Researcher: The target is a cystatin-B-like protein from Comatulida, and the binder is a 79-residue minibinder.
Target sequence: MAEPQMQATSRPMLGAVSDPAPANAEIQAMIEKVKDSVEKKVDRKLPVYKATQFCSQTVNGYKFFVKVDVGDNKFIHLELYKAISGELTLNSVEDNKTETDTLKK
Starting binder sequence: DEEEIERIKRYFRDELIEIYRFAAPNLSKENAREFIKVSVIVLKQQIYQYAKENGLEEYIDDFYDFIEDIRDRLLEELR

Structure prediction before any mutation:
């Protein structure tokens, strides 16, 4: 009796960006794979590099938008694309973010 | 209650099984395994949002454990 509403209301729509959720070990592992590229884009080493939140978006594959704590109360926002083939691409890095800056839609 | 929790678990299990049924015959073994792993990341986010919207935050870890167990079983099928 309550089941139809859960399926209808909780199913993500194709192309919609999710609300933010706490990061987890899988997201951390994913951003570690692009850390060198992130460091090149921000032109510095990031000894603190910890995912805190993420959004996802179903496309042809998945997009991930990740808020990363880089220490000293500073954050960066990453946009990643994970192809169905498994290839991971770093699409963009937004530097100089704060804890409260809205993660990209 | 227990019946509602089991229904929610079945819903997310069924979603992951549908993803597996697409991936297994259409992708290489390596690509299917990767697609399932990444899809679980997205399913966990859906679980998180659903649980918050419905006052089920105390069950989030139980839901995560459940979907991860299903993931691991399906990855064994793809070996």
């Amino acid at each position: 009796m309550a089941e139809p509403q859960m399926q209808a209301t909780s199913r993500p729509m194709l192309g919609a960006v999710s609300d933010p959720a706490p990061a987890n070990a899988e997201i951390q592992a994913m951003i570690e794979k692009v850390k060198d590229s992130v460091e090149k884009k921000v032109d510095r080493k990031l000894p603190v590099y910890k995912a805190t939140q993420f959004c996802s978006q179903t496309v042809n594959g998945y997009k991930f938008f990740v808020k990363v704590d880089v220490g000293d109360n500073k954050f960066i926002h990453l946009e990643l694309y994970k192809a169905i083939s498994g290839e991971l691409t770093l699409n963009s890095v937004e530097d100089n973010k704060t804890e409260t800056d809205t993660l990209k839609k | 209650d227990e019946e509602e929790i089991e229904r929610i678990k079945r819903y997310f299990r069924d979603e992951l099984i549908e993803i597996y049924r697409f991936a297994a015959p259409n992708l290489s073994k390596e690509n299917a395994r990767e697609f399932i792993k990444v899809s679980v990341i997205v399913l966990k986010q859906q679980i998180y949002q659903y649980a918050k919207e419905n006052g089920l935050e105390e069950y989030i870890d139980d839901f995560y454990d459940f979907i991860e167990d299903i993931r691991d079983r399906l990855l064994e099928e793809l070996r």
Structures and binding effects alike are computed here; none of them has been measured in a laboratory.

Researcher: The first design combines p.Ile8Val in binder helix 1 with p.Asn31Gly and p.Tyr48Val in helix 2. What do the old residues touch, and how does the trio fare?

Modeller: Binder Ile8 only grazes target Met6, Asn31 rests against target Ser85, and Tyr48 covers target Ala21 and Pro22. Together, the mutations are predicted to be damaging, so the starting design remains the current lead. The model doesn't settle on a confident arrangement, which leaves no new contacts to read. Valine offers less surface than tyrosine to cover Ala21 and Pro22, which may contribute, but the three changes can't be separated.

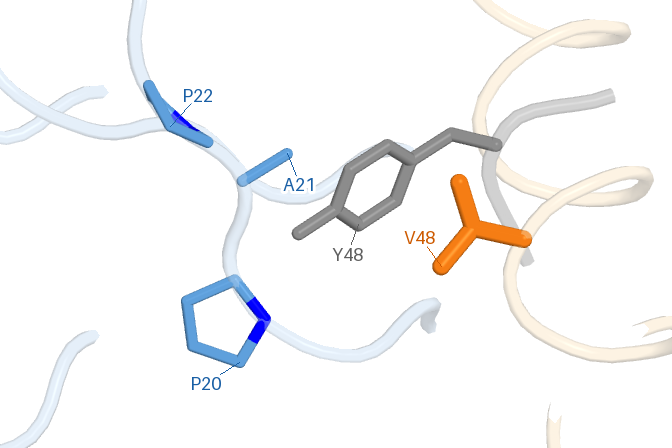
Binder p.Tyr48Val near target Pro20, Ala21 and Pro22, with the old side chain in gray, the new one in orange and the target's residues in blue. Each close-up shows one of several predicted models, with close polar atoms joined by dashes; the description keeps to bonds found in a majority of the models.

Researcher: What if position 48 takes a larger aliphatic residue? This design pairs p.Tyr48Leu with p.Tyr50Leu, both in helix 2.

Modeller: In the current lead, Tyr48 lies on target Ala21 and Pro22, while Tyr50 lies on target Met6. Predicted affinity decreases, and the lead stays. Again the binder isn't placed with confidence, so the leucines' contacts are unknown. Both mutations remove an aromatic ring from a contact with the target, a plausible cause, though the pair doesn't show which loss matters more.

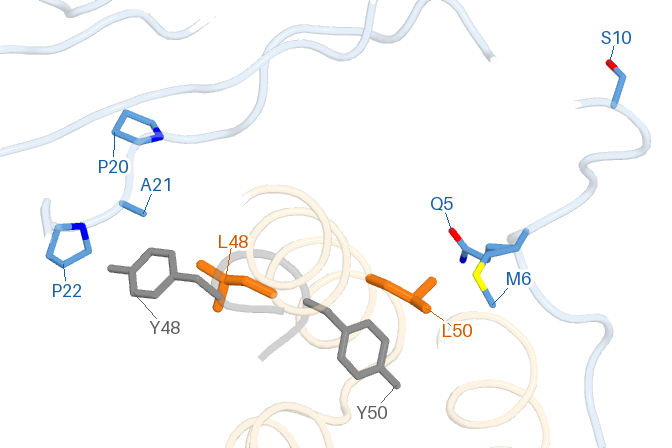
Binder p.Tyr48Leu and p.Tyr50Leu, with target Met6, Ala21 and Pro22 among the residues drawn.

Researcher: Now a single mutation, p.Ser39Ile, in the middle of helix 2. Ser39 is small and polar; does a greasy side chain do better there?

Modeller: Ser39 hydrogen-bonds to target Tyr62 and also packs against it. The isoleucine is disfavored by the calculation, and the current lead is unchanged. No reliable pose emerges for the variant. Isoleucine can't make a side-chain hydrogen bond and is bulkier than serine, so losing the polar link to Tyr62 is a likely part of the cost.

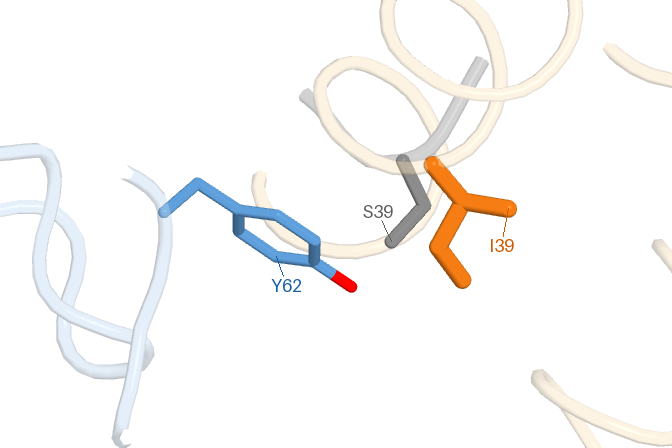
Binder p.Ser39Ile beside target Tyr62.

Researcher: At the start of helix 1, p.Arg7Met swaps a charged residue for a neutral one. What is at stake?

Modeller: Arg7 forms a salt bridge with target Glu3 and packs on it. Even so, the mutation is predicted to be tolerated, with binding about level with the current lead, which is kept. Met7 loses the salt bridge and just brushes target Pro4. The Glu3 contact therefore seems to add little to predicted binding.

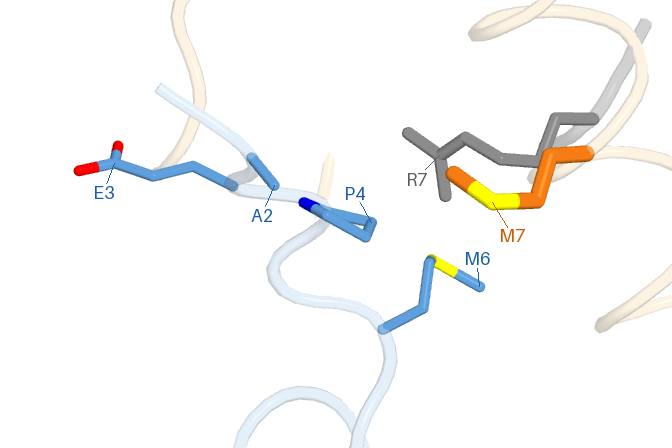
Binder p.Arg7Met near target Glu3 and Pro4.

Researcher: Next come two helix 2 mutations together, p.Asn31Ser and p.Phe35Tyr. What do they replace?

Modeller: Asn31 packs on target Ser85, and Phe35 on target Tyr62 and Ile84. The pair is predicted to be advantageous, and this design becomes the current lead. Ser31 keeps its packing and adds a side-chain hydrogen bond to the backbone of Ser85. Tyr35 holds the same two neighbors as phenylalanine did, while binder Glu34 no longer packs on target Lys82. The new hydrogen bond is a reasonable explanation, but the mutations aren't tested apart.

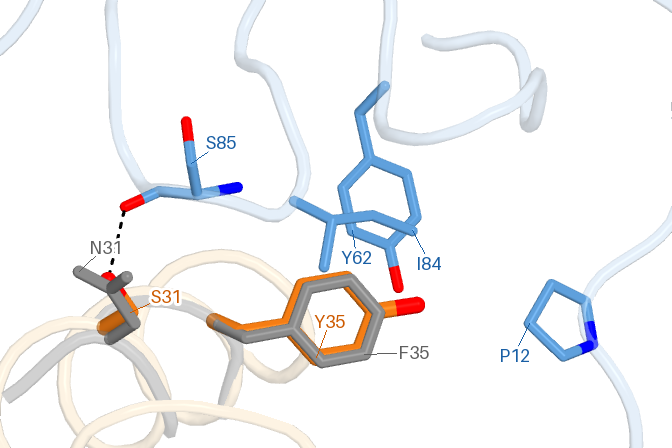
Binder p.Asn31Ser and p.Phe35Tyr near target Tyr62, Ile84 and Ser85.

Researcher: On that lead, p.Val38Gln puts a polar side chain in the middle of helix 2. What surrounds Val38?

Modeller: It packs against target Tyr62, Phe64 and Lys82. The glutamine is predicted to diminish binding by a large margin, so the lead stands. The variant has no trustworthy pose. Because this is a lone mutation, the drop belongs to position 38; a polar amide probably suits the surface formed by the two aromatic rings poorly.

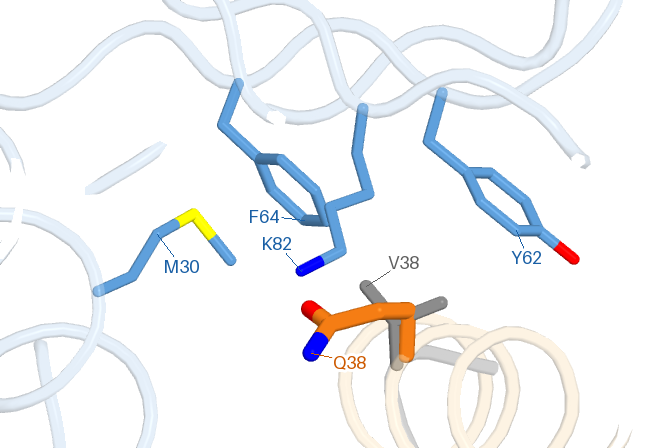
Binder p.Val38Gln, with target Tyr62, Phe64 and Lys82 among the residues drawn.

Researcher: The next design changes three helix 2 positions: p.Tyr35Ile, p.Val42Thr and p.Gln49Arg.

Modeller: Tyr35 touches target Tyr62 and Ile84, Val42 packs on target Tyr62 and Phe64, and Gln49 lies against target Asp19. Predicted affinity decreases sharply, and the mutations are dropped. The model gives no dependable view of the new contacts. Loss of the ring at 35 and added polarity at 42 are both possible causes. An arginine near Asp19 has favorable charge, so charge at 49 doesn't explain the result.

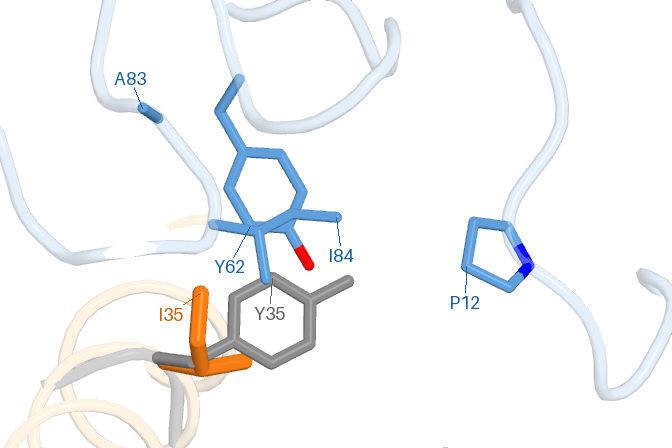
Binder p.Tyr35Ile, laid onto the earlier design's pose, near target Tyr62 and Ile84.

Researcher: Would large aromatics help? p.Phe12Trp is in helix 1, and p.Leu27Trp is in the loop before helix 2.

Modeller: Phe12 packs on target Met6 and Leu27 on target Ile84. The calculation strongly disfavors the two tryptophans together, leaving the lead in place. Their positions can't be read with confidence. Both side chains grow considerably, so crowding is one possibility, but the design doesn't reveal which position is responsible.

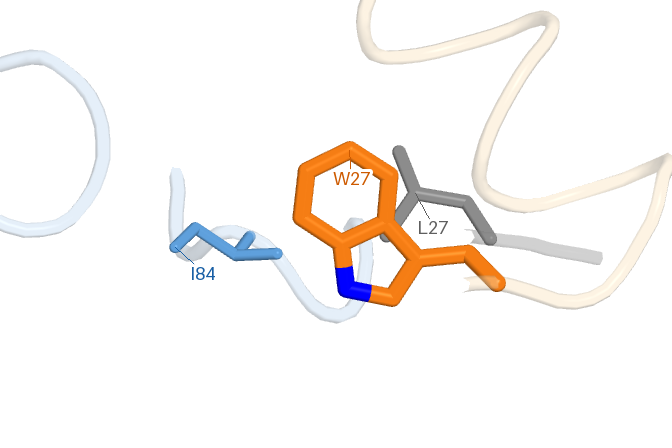
Binder p.Leu27Trp beside target Ile84.

Researcher: p.Gln49Asn is a subtle one: the same amide group on a side chain one carbon shorter. Does that matter near the end of helix 2?

Modeller: Gln49 packs on target Asp19. The mutation is predicted to boost binding by a large margin, and it joins the current lead. Asn49's side chain hydrogen-bonds to the backbone of Asp19, whereas binder Gln45 gives up its own bond to that backbone. As the only change, Asn49 earns the credit; the shorter amide seems better suited to this spot.

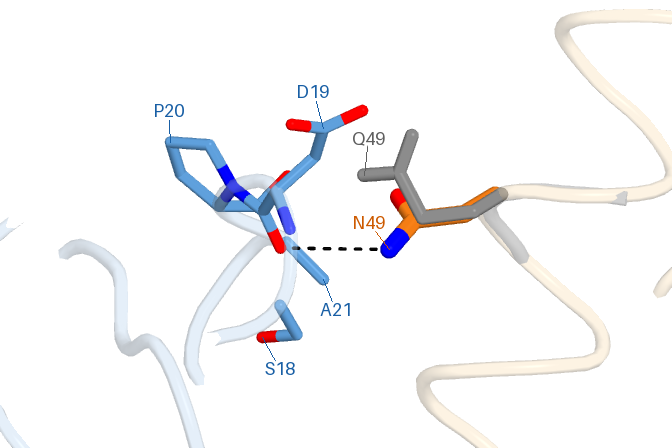
Binder p.Gln49Asn near target Ser18, Asp19, Pro20 and Ala21.

Researcher: What about p.Ile17Leu in helix 1, an exchange between two hydrophobic residues of equal size?

Modeller: Ile17 has no steady contact with the target. Predicted binding is essentially unchanged, so the lead is retained. Leu17 has no steady contact either. Binder Glu53 is no longer close to target Asp19, a like charge, yet that brings no clear gain. A conservative swap away from the interface would be expected to matter little.

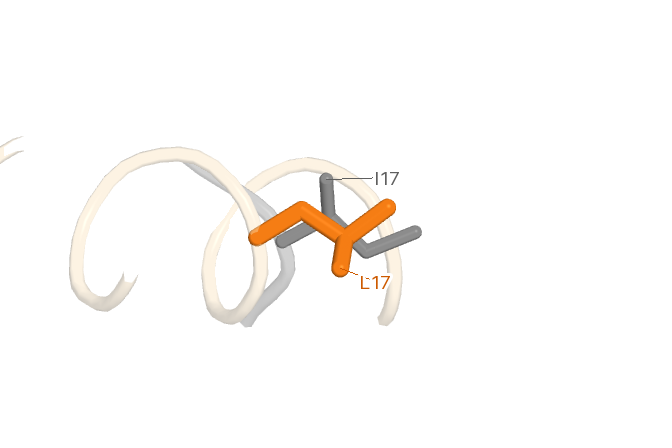
Binder p.Ile17Leu, with no target residue close enough to be drawn.

Researcher: Two tyrosines come next: p.Phe22Tyr in helix 1 and p.Gln45Tyr in helix 2. How busy are those positions?

Modeller: Phe22 barely reaches target Ile84. Gln45 is much busier: it hydrogen-bonds to target Ser18 and Ser56 and to the backbone of target Phe54 and Ser56, and it packs on target Ala21, Phe54 and Cys55. The pair is predicted to be severely damaging and isn't kept. No confident arrangement replaces the old one. Tyrosine is bulkier and lacks the amide, so it probably can't reproduce Gln45's network, though Phe22Tyr may also contribute.

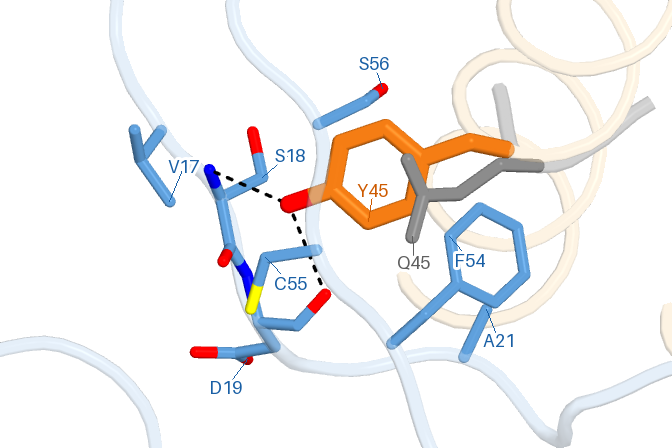
Binder p.Gln45Tyr, with target Ser18, Phe54, Cys55 and Ser56 among the residues drawn.

Researcher: Another helix 2 trio: p.Ser31Gly, p.Tyr35Arg and p.Glu53Ile. What does each one give up?

Modeller: Ser31 packs on target Ser85 and hydrogen-bonds to its backbone. Tyr35 packs on target Tyr62 and Ile84. Glu53 sits near target Asp19, with like charges facing each other. Predicted affinity falls steeply, and the current lead holds. The variant's contacts remain unresolved. Glycine has no side chain to bond with Ser85, and arginine puts a charge where an aromatic ring was; either could hurt, but their shares are unknown.

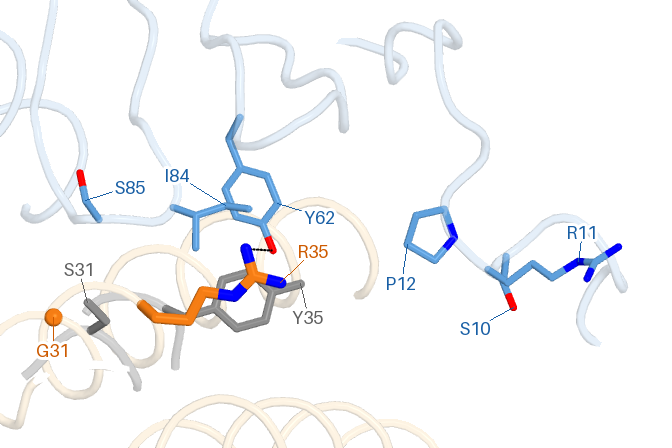
Binder p.Ser31Gly and p.Tyr35Arg, with target Tyr62, Ile84 and Ser85 among the residues drawn.

Researcher: Here p.Glu15Arg and p.Glu18Met in helix 1 accompany a return to p.Leu27Trp in the loop.

Modeller: Glu15 and Glu18 each make only a glancing contact with target Ser10, and Leu27 packs on target Ile84. The combination is predicted to be highly damaging, so it goes no further. Arg15 just reaches target Pro12, Met18 has no steady contact, and Trp27 still packs on Ile84. The whole pose shifts, and binder Ser31 no longer packs on target Ser85. Tryptophan's extra bulk might force that shift, but the charge changes are equally open to suspicion.

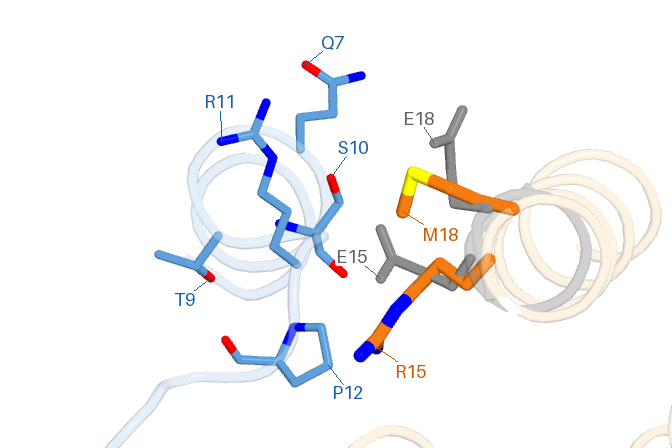
Binder p.Glu15Arg and p.Glu18Met, with target Ser10, Arg11 and Pro12 among the residues drawn.

Researcher: This design joins p.Arg13Glu in helix 1 to p.Val40Ala and p.Glu53Arg in helix 2. Do any of these residues face the target?

Modeller: Arg13 and Val40 have no steady contact with it, while Glu53 lies close to target Asp19, another negative charge. The trio is favored by the calculation and becomes the current lead. Arg53 now forms a salt bridge with Asp19; Glu13 and Ala40 remain without target contacts, and binder Ile41 stops packing on target Ile27. Replacing like charges with opposite ones is the likeliest source of the gain, although the other two mutations can't be ruled out.

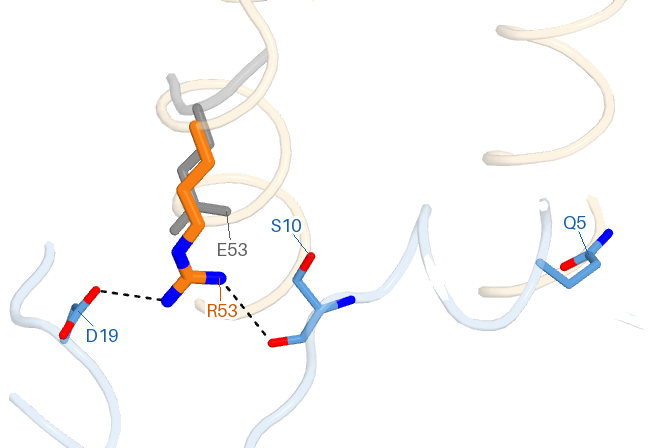
Binder p.Glu53Arg near target Gln5, Ser10 and Asp19.

Researcher: p.Phe12Lys is a drastic change of character in helix 1. Is Phe12 still doing anything at the interface?

Modeller: In this lead it has no steady target contact. The lysine is predicted to be neutral for binding, and the lead stays as it is. Lys12 makes no steady contact either, so the interface appears to ask little of this side chain.

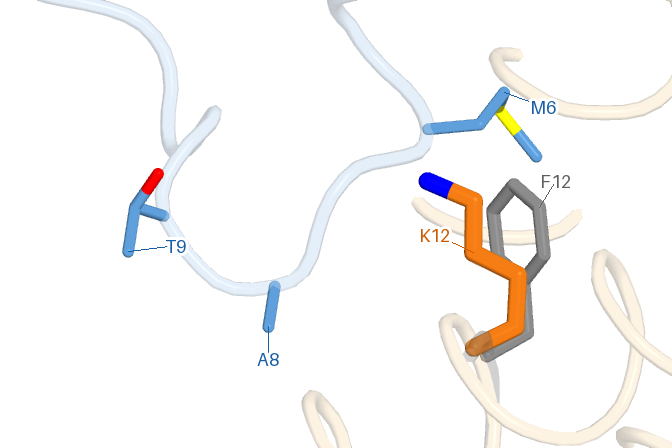
Binder p.Phe12Lys near target Met6, Ala8 and Thr9.

Researcher: What happens with p.Tyr11Val in helix 1 and p.Glu30Asp in helix 2?

Modeller: Tyr11 lightly touches target Gln5 and Arg11, and Glu30 has no steady contact. The two mutations leave predicted binding about where it was, so they aren't adopted. Val11 packs on target Met6, while Asp30 stays clear of the target. One small contact replaces another at the edge, which fits the flat result.

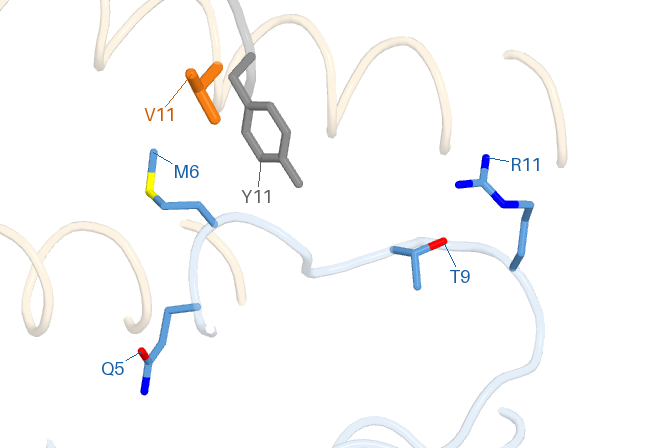
Binder p.Tyr11Val near target Gln5, Met6 and Arg11.

Researcher: Position 38 returns, this time as p.Val38Ala, along with p.Gln46Glu and p.Lys52Arg, all in helix 2.

Modeller: Val38 packs on target Tyr62, Phe64 and Lys82; Gln46 and Lys52 have no steady contacts. The trio is predicted to be tolerated, with no meaningful change, and the lead is kept. Ala38 still packs on Tyr62 and Lys82 but loses Phe64. The pose shifts, and binder Ile41 now packs on target Ile27 and Phe64. Alanine is smaller but still nonpolar, and Ile41's new contacts may make up for the loss.

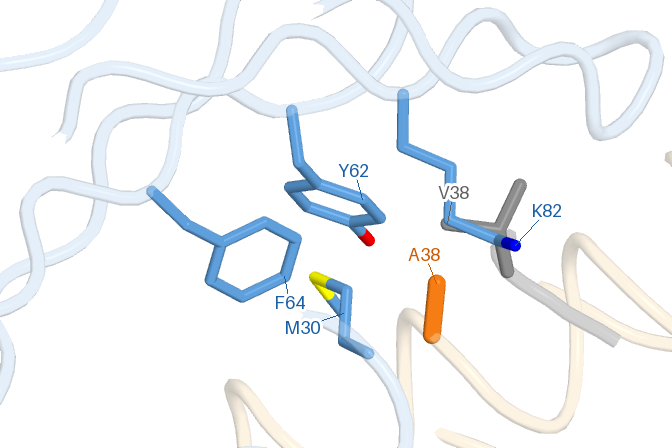
Binder p.Val38Ala, with target Tyr62, Phe64 and Lys82 among the residues drawn.

Researcher: Next, p.Tyr35Leu and p.Ile41Val in helix 2 are combined with p.Arg71Leu in helix 3.

Modeller: Tyr35 packs on target Tyr62 and Ile84, Ile41 on target Glu26 and Phe54, and Arg71 forms a salt bridge with Glu26. The calculation puts this design far below the current lead, which survives. Leu35 hardly touches Tyr62 or Ile84, and Leu71 has no steady contact. Val41 keeps both partners and adds target Ile27. The weakened contact at 35 and the lost salt bridge at 71 are the likelier causes, in unknown proportion.

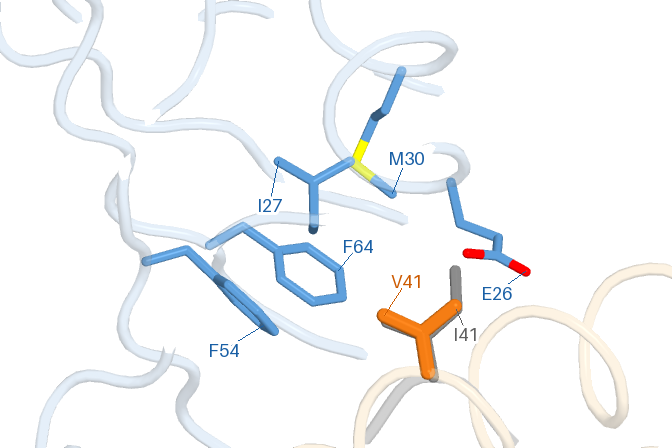
Binder p.Ile41Val, with target Glu26, Ile27 and Phe54 among the residues drawn.

Researcher: Three charge-altering mutations now: p.Ile8Asp in helix 1, with p.Glu34Arg and p.Lys44His in helix 2.

Modeller: Ile8 has no steady contact. Glu34 forms a salt bridge with target Lys82 and packs on target Gly86, while Lys44 forms one with target Glu26. Predicted affinity drops heavily, and the lead doesn't change. Asp8 packs on target Met6, Arg34 only skims target Ser85 and Gly86, and His44 has no steady contact. Binder Ile41 gains target Ile27 and Gln45 gains target Ser18, but Ser31 stops packing on Ser85. Losing two salt bridges, with a positive charge now placed near Lys82, plausibly outweighs those gains.

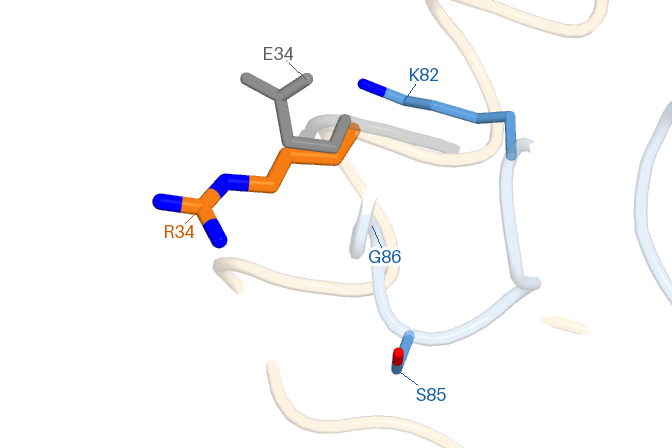
Binder p.Glu34Arg near target Lys82, Ser85 and Gly86.

Researcher: Which design stands as the overall best?

Modeller: It is the lead set by p.Arg13Glu, p.Val40Ala and p.Glu53Arg, which also carries p.Asn31Ser, p.Phe35Tyr and p.Gln49Asn. Its predicted binding is far better than the starting design's, and its interface is modelled with confidence.
Best binder sequence: DEEEIERIKRYFEDELIEIYRFAAPNLSKESAREYIKVSAIVLKQQIYNYAKRNGLEEYIDDFYDFIEDIRDRLLEELR

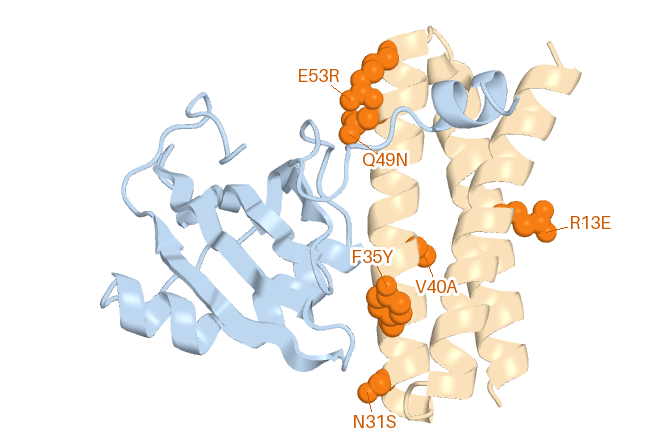
The whole complex, with the target in pale blue, the binder in pale orange and the side chains that differ from the start shown as orange spheres.

Researcher: What, then, does this target want from a binder?

Modeller: The predictions favor a binder whose second helix carries most of the interface. At its center, position 38 needs a nonpolar side chain against target Tyr62, Phe64 and Lys82: glutamine alone is heavily disfavored, while alanine is tolerated in company. Nonpolar residues at 41 and 42 belong to the same surface, though neither is tested alone. Position 39 favors a small serine that can hydrogen-bond to Tyr62, not isoleucine.

Position 35 appears to want an aromatic ring against Tyr62 and Ile84. Isoleucine, arginine and leucine all appear in heavily disfavored designs, but always with other mutations. Serine at 31 is the best option seen for reaching the Ser85 backbone, with the same caution. Tyrosine at 48 and glutamine at 45 also look worth keeping, and tryptophan at 27 is best avoided, though these lessons too come from combined changes.

Charge should complement the target: negative at 34 for Lys82, positive at 44 and 71 for Glu26, and positive at 53 for Asp19. The combined designs support this pattern without proving each part. The clearest single gain is asparagine at 49, which hydrogen-bonds to the Asp19 backbone.

Helix 1 is more forgiving. Methionine at 7, lysine at 12 and leucine at 17 each leave predicted binding about level, so the predictions favor concentrating on helix 2 and its charged partners.